# Mutational analysis of a minibinder against an ACT domain-containing protein

The target was an ACT domain-containing protein from Myxococcia.

Target sequence: MKAYAILSASGPDRAGIVYDVSQFLFVHNCNLEDSRMAVLGGQFALIALFSGEAPDVARLRADLPAFEQASALRAMVFDAANPSASSRPPALPVRLEVVAMDAPGILARLSEVLKRFGVNIETLDAHLAPAPLSGTTVSSIKMKLLVPQEVQLKTVKEALSELADEINLDLVFQPVQE

Starting binder sequence: WEFYLNEEGSGSEELLRQARYIVENIFEDLTPEEIEEVVRKAMELRDREGISFKEALRRVMEAVYR

All structures and outcomes described here were predicted by computation, and none was measured experimentally.

## 1. Mutant F3L

F3L replaced a binder strand residue, Phe3, that only grazed the target's Ala91, Leu92 and Pro93. The calculation strongly disfavored the mutant, which could not be placed reliably on the target. Such faint contacts did not explain the result, although the ring may have supported the binder's own fold.

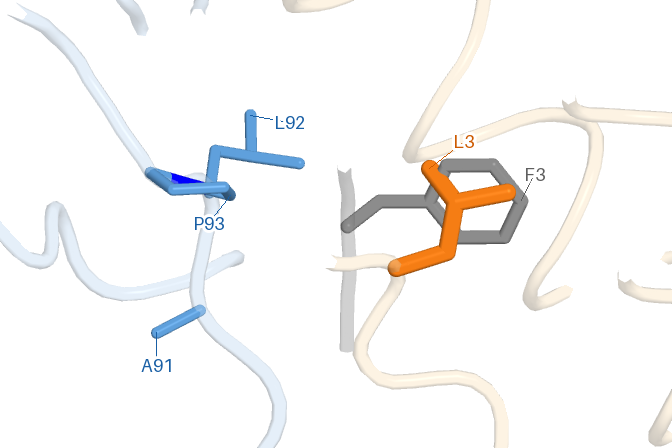
F3L beside target Ala91, Leu92 and Pro93, with the old side chain gray, the new one orange and target residues blue. Throughout, dashed lines are the polar contacts of just the one model drawn; only those that persist from model to model count as bonds in the text.

## 2. Mutant Q18F, E24W

These mutations altered the binder's first helix, where Gln18 rested against target Pro90 and Glu24 hydrogen-bonded to target Gln152. The pair came out far behind in the prediction, with no dependable binding pose. Bulky aromatics may have suited these polar positions poorly, but their effects could not be separated.

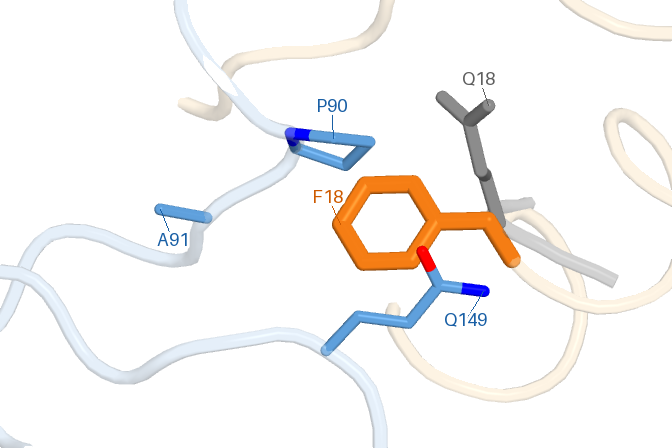
Q18F with target Pro90, Ala91 and Gln149.

## 3. Mutant R17E, N25A

R17E reversed the charge of a helix residue that hydrogen-bonded to target Gln149. N25A shortened one that touched target Leu92 and bonded to Gln152 and the Leu153 backbone. Together they were expected to hurt binding severely, and no convincing complex emerged. Alanine could not supply the amide's hydrogen bonds, and glutamate may have repelled target Glu150.

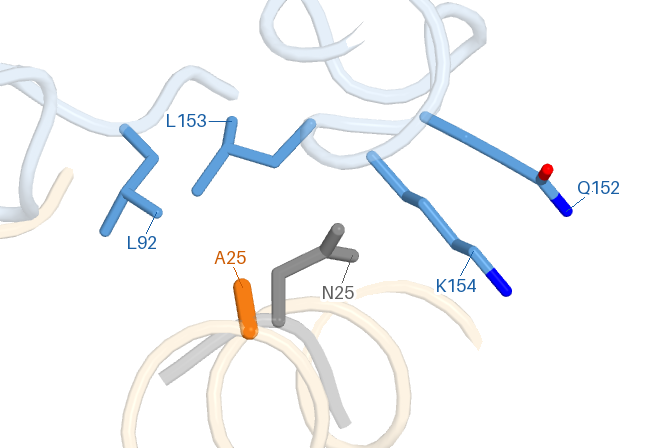
N25A with target Leu92, Gln152, Leu153 and Lys154.

## 4. Mutant Q18S

Q18S shortened the binder side chain lying against target Pro90. The mutant outperformed the starting design in silico and became the running best. Ser18 kept that contact and added a hydrogen bond to target Gln149. This may have offset losses elsewhere, as binder Tyr4 stopped packing against target Ala91 and binder Glu24 lost its bond to target Gln152.

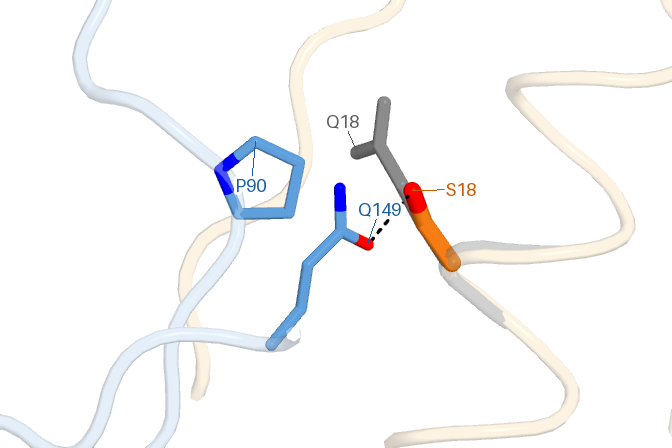
Q18S with target Pro90 and Gln149.

## 5. Mutant F3L with Ser18

F3L was repeated on the new running best, where Phe3 still only brushed target residues 91–93. It underperformed by a wide margin in silico. Leu3 made no consistent target contact, binder Tyr4 lost its backbone bond to target Ala91, and binder Tyr21 stopped packing against target Val151. Phe3 therefore probably helped position the binding strand.

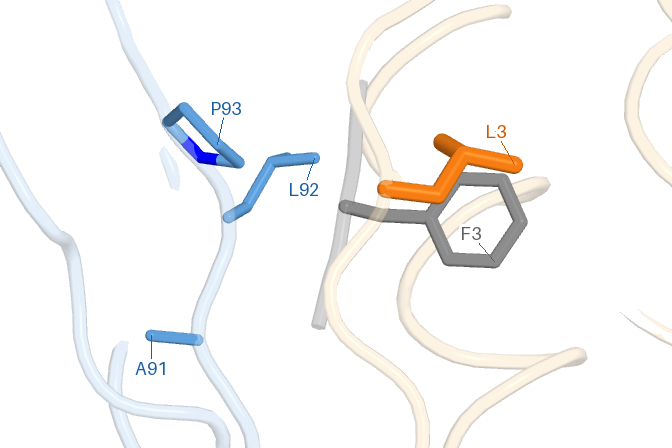
F3L with target Ala91, Leu92 and Pro93.

## 6. Mutant Y21F, I26L

Binder Tyr21 lay against target Leu92, Gln149 and Val151 and bonded to the Pro148 and Val151 backbone, while binder Ile26 touched target Leu92 and Pro175. Y21F with I26L was heavily disfavored by the calculation. Leu26 retained both partners. Phe21 packed against target Ala91, Leu92, Pro148 and Gln149 but made no hydrogen bonds, and binder Asn25 lost its bond to target Gln152. The missing hydroxyl was a plausible, though unisolated, cause.

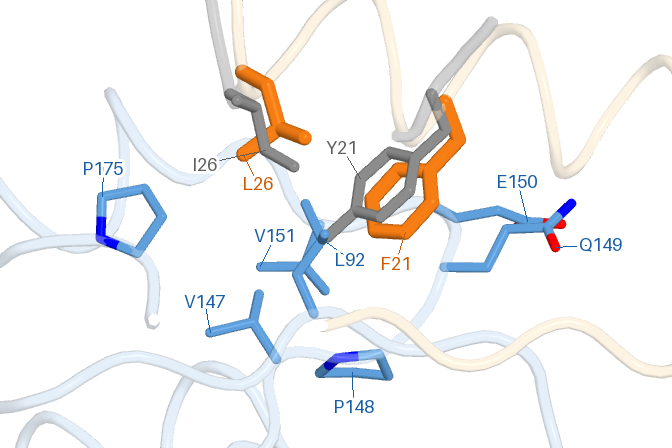
Y21F and I26L with target Leu92, Pro148, Gln149, Val151 and Pro175.

## 7. Mutant E2Q, Y4F

Both mutations fell in the binder strand, where Glu2 formed a salt bridge with target Lys144 and Tyr4 hydrogen-bonded to target Arg88. The mutant came out behind in the prediction. Backbone bonds to target Val176 and Ala91 survived, but Gln2 made only a hydrogen bond to Lys144, and Phe4 touched Arg88 without bonding to it. Either weakened polar interaction could have contributed.

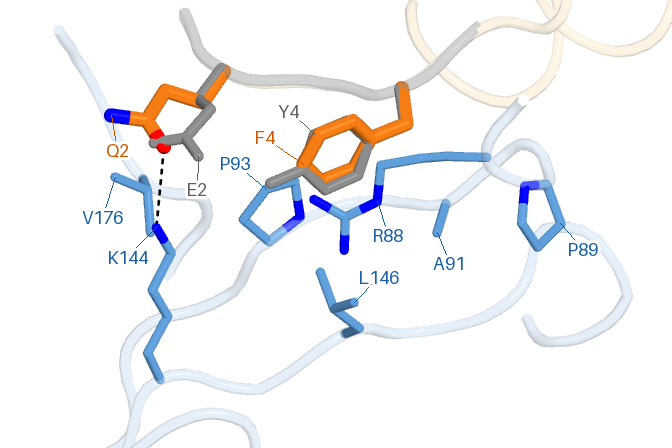
E2Q and Y4F with target Arg88, Ala91, Lys144 and Val176.

## 8. Mutant Y4Q, I26W

Y4Q removed the ring lying against target Arg88, Pro93 and Leu146, and I26W enlarged the residue touching target Leu92 and Pro175. The combination was expected to hurt binding greatly and yielded no trustworthy pose. Lost aromatic packing, crowding by tryptophan, or both may have been responsible.

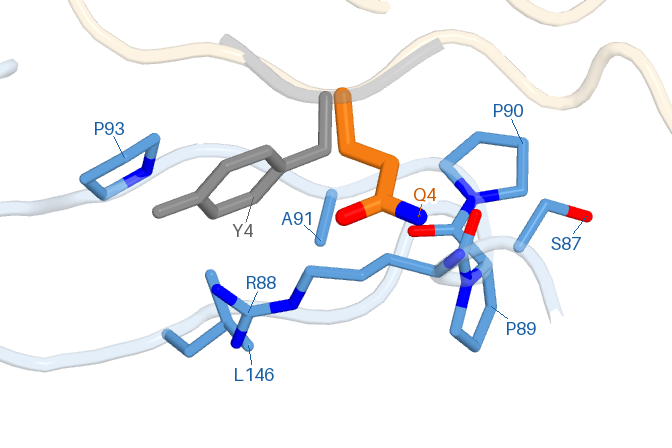
Y4Q laid onto the earlier design's pose, with target Arg88, Ala91, Pro93 and Leu146.

## 9. Mutant Y21R

Y21R put a flexible, charged side chain in place of the ring held by target Leu92, Gln149 and Val151. The prediction left it far behind the running best. Arg21 touched only target Gln149 and made neither of tyrosine's backbone bonds, and binder Ile22 lost contact with target Leu92. This partly hydrophobic site appeared to need a broad ring.

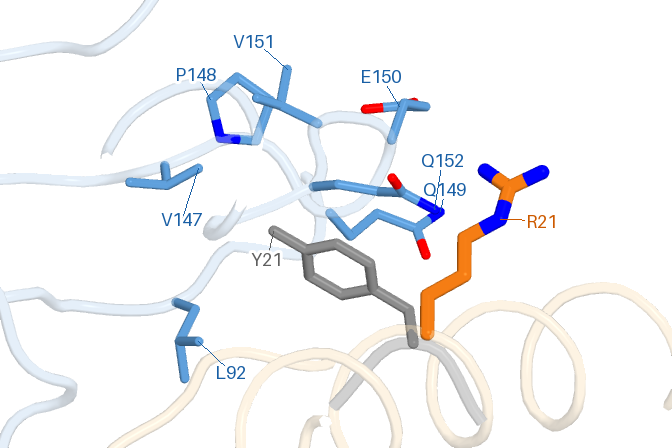
Y21R with target Leu92, Pro148, Gln149 and Val151.

## 10. Mutant E24H

E24H changed a helix residue that, in the running best, only skimmed target Gln152. The calculation disfavored it sharply. His24 was similarly peripheral, so its direct contacts did not explain the outcome. However, binder Tyr21 and Ile22 both lost target Leu92, and binder Asn25 lost its bond to Gln152, suggesting a shifted helix.

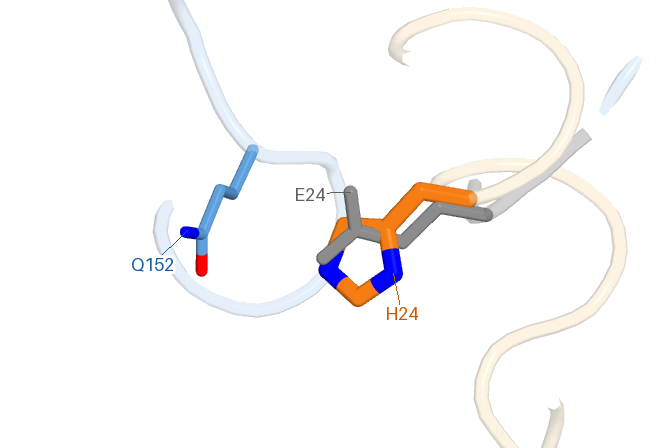
E24H with target Gln152.

## 11. Mutant Y4Q, I26V

Y4Q again replaced the ring against target Arg88, Pro93 and Leu146, now with I26V trimming the residue beside target Leu92 and Pro175. The mutant underperformed in silico. Gln4 kept the Arg88 bond but lost Pro93. Val26 kept its partners, although binder Tyr21 and Ile22 lost Leu92. The milder penalty than in mutant 8, which differed only at position 26, suggested limited room for tryptophan there.

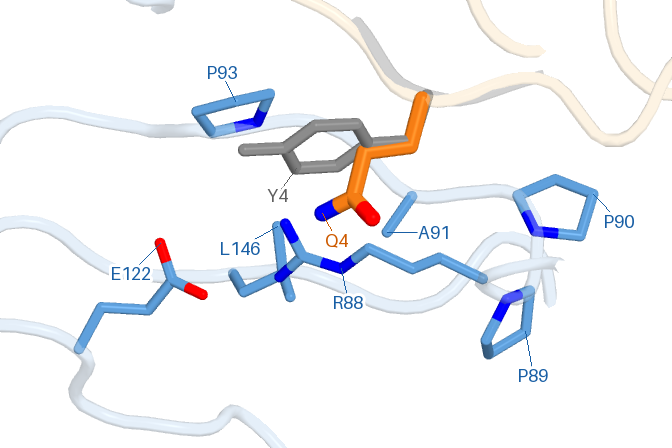
Y4Q with target Arg88, Ala91, Pro93 and Leu146.

## 12. Mutant N6R, Y21W

N6R lengthened a binder loop residue that bonded to target Ser87 and touched Pro90. Y21W enlarged the ring beside target Leu92, Gln149 and Val151. The pair was favored by the calculation and became the running best. Arg6 kept the Ser87 bond and packed against Pro89. Trp21 spread across target Ala91, Leu92, Val147, Pro148 and Gln149 while bonding to the Val151 backbone. Indole offered both a wide surface and a donor, which phenylalanine and arginine each supplied only in part, although Arg6 may have shared the credit.

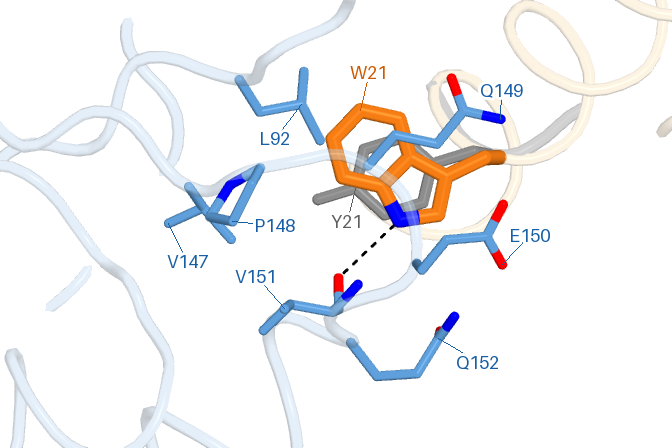
Y21W with target Leu92, Val147, Pro148, Gln149 and Val151.

## 13. Mutant L5D, R6S

In the binder loop, Leu5 lightly touched target Arg88 and Pro90, while Arg6 engaged target Ser87 and Pro89. L5D with R6S fell far behind in the prediction, leaving no reliable pose. Charge at position 5 may have unsettled the loop, or serine may have been too short to replace arginine.

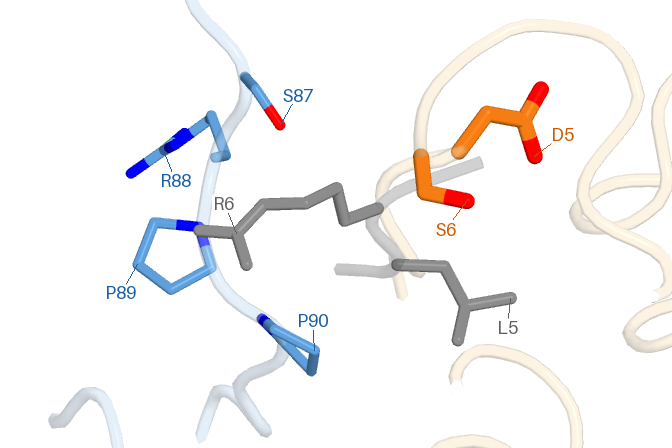
L5D and R6S laid onto the earlier design's pose, with target Ser87, Arg88, Pro89 and Pro90.

## 14. Mutant S18Y

S18Y introduced a ring where serine touched target Pro90 and bonded to Gln149. This mutation was expected to hurt binding. Tyr18 kept both interactions and binder Arg17 gained a salt bridge to target Glu150, but binder Arg6 lost its bond to target Ser87. The contacts gave no clear explanation, though aromatic bulk may have been awkward here, as in mutant 2.

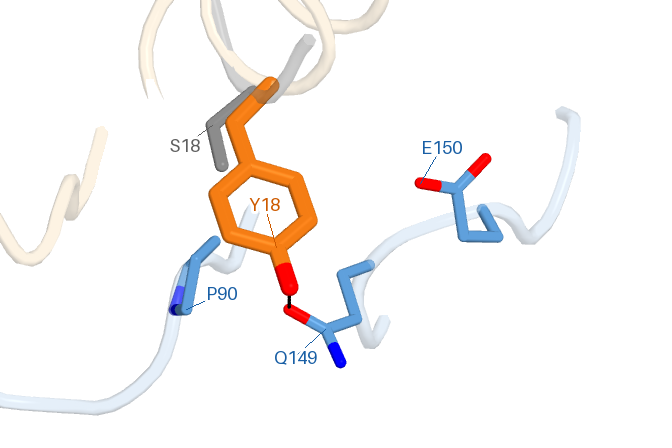
S18Y with target Pro90, Gln149 and Glu150.

## 15. Mutant E2V, I22L

E2V removed the charge paired with target Lys144, and I22L reshaped a helix residue touching target Leu92. The mutant underperformed the running best in silico. Leu22 still met Leu92, and Val2 kept the backbone bond to target Val176, but the salt bridge disappeared. Together with mutant 7, this suggested a preference for an acid at position 2, without isolating it.

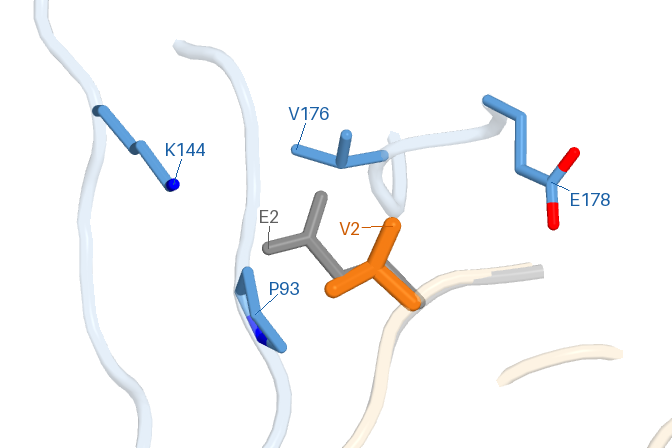
E2V with target Pro93, Lys144 and Val176.

## 16. Mutant L5I, S18Q

L5I altered the loop residue grazing target Arg88 and Pro90, while S18Q restored glutamine where serine touched Pro90 and bonded to Gln149. The mutant came out ahead in the prediction and was retained. Ile5 made no persistent target contact. Gln18 kept only Pro90, but binder Glu14 now bonded to Gln149 and binder Arg6 reached Pro90. Since serine had earlier outperformed glutamine, the gain probably reflected Ile5 or the changed background.

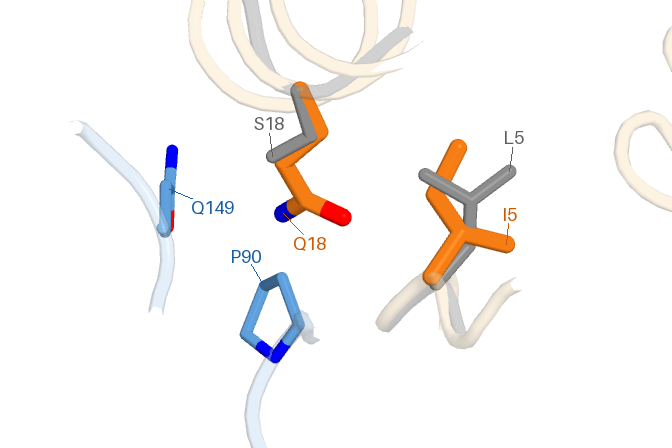
L5I and S18Q with target Pro90 and Gln149.

## What the target wanted from a binder

Mutant 16 was the best design overall. It differed from the start by L5I, N6R and Y21W, came out far ahead of it in the prediction, and had a confidently modelled interface.

Final binder sequence: WEFYIREEGSGSEELLRQARWIVENIFEDLTPEEIEEVVRKAMELRDREGISFKEALRRVMEAVYR

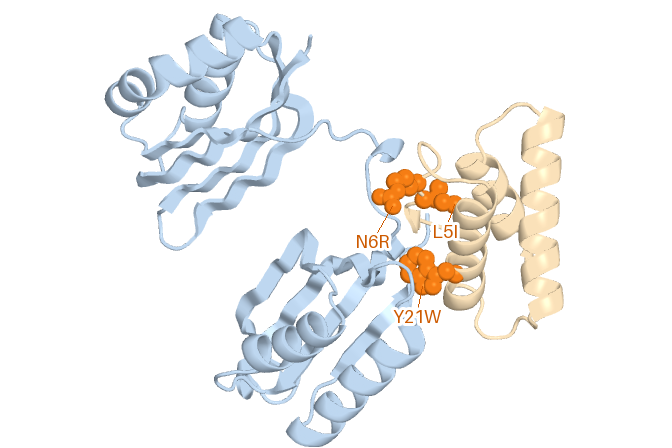
The final complex, with the target pale blue, the binder pale orange and side chains differing from the start as orange spheres.

The predictions favored a binder strand with backbone bonds to target Ala91 and Val176. On it, they favored an acid at position 2 for target Lys144, phenylalanine at 3 as likely support, and tyrosine at 4 to bond to target Arg88 and cover Pro93 and Leu146. The best design's loop carried isoleucine at 5 and arginine at 6, beside target Pro90.

On the helix, the calculations favored a hydrogen-bonding aromatic at 21, with tryptophan in the best design, between target Leu92 and residues 147–151. Isoleucines at 22 and 26 covered Leu92, Glu24 and Asn25 bonded to target Gln152, and Arg17 paired with target Glu150. Position 18 suited serine or glutamine, depending on context.

Leucine at 3, tyrosine at 18, arginine at 21, histidine at 24 and tryptophan at 26 were the clearest choices to avoid. Removing the charge at 2, the hydroxyl or ring at 4, or the donors at 21 and 25 was also disfavored, although these changes were tested only alongside other mutations.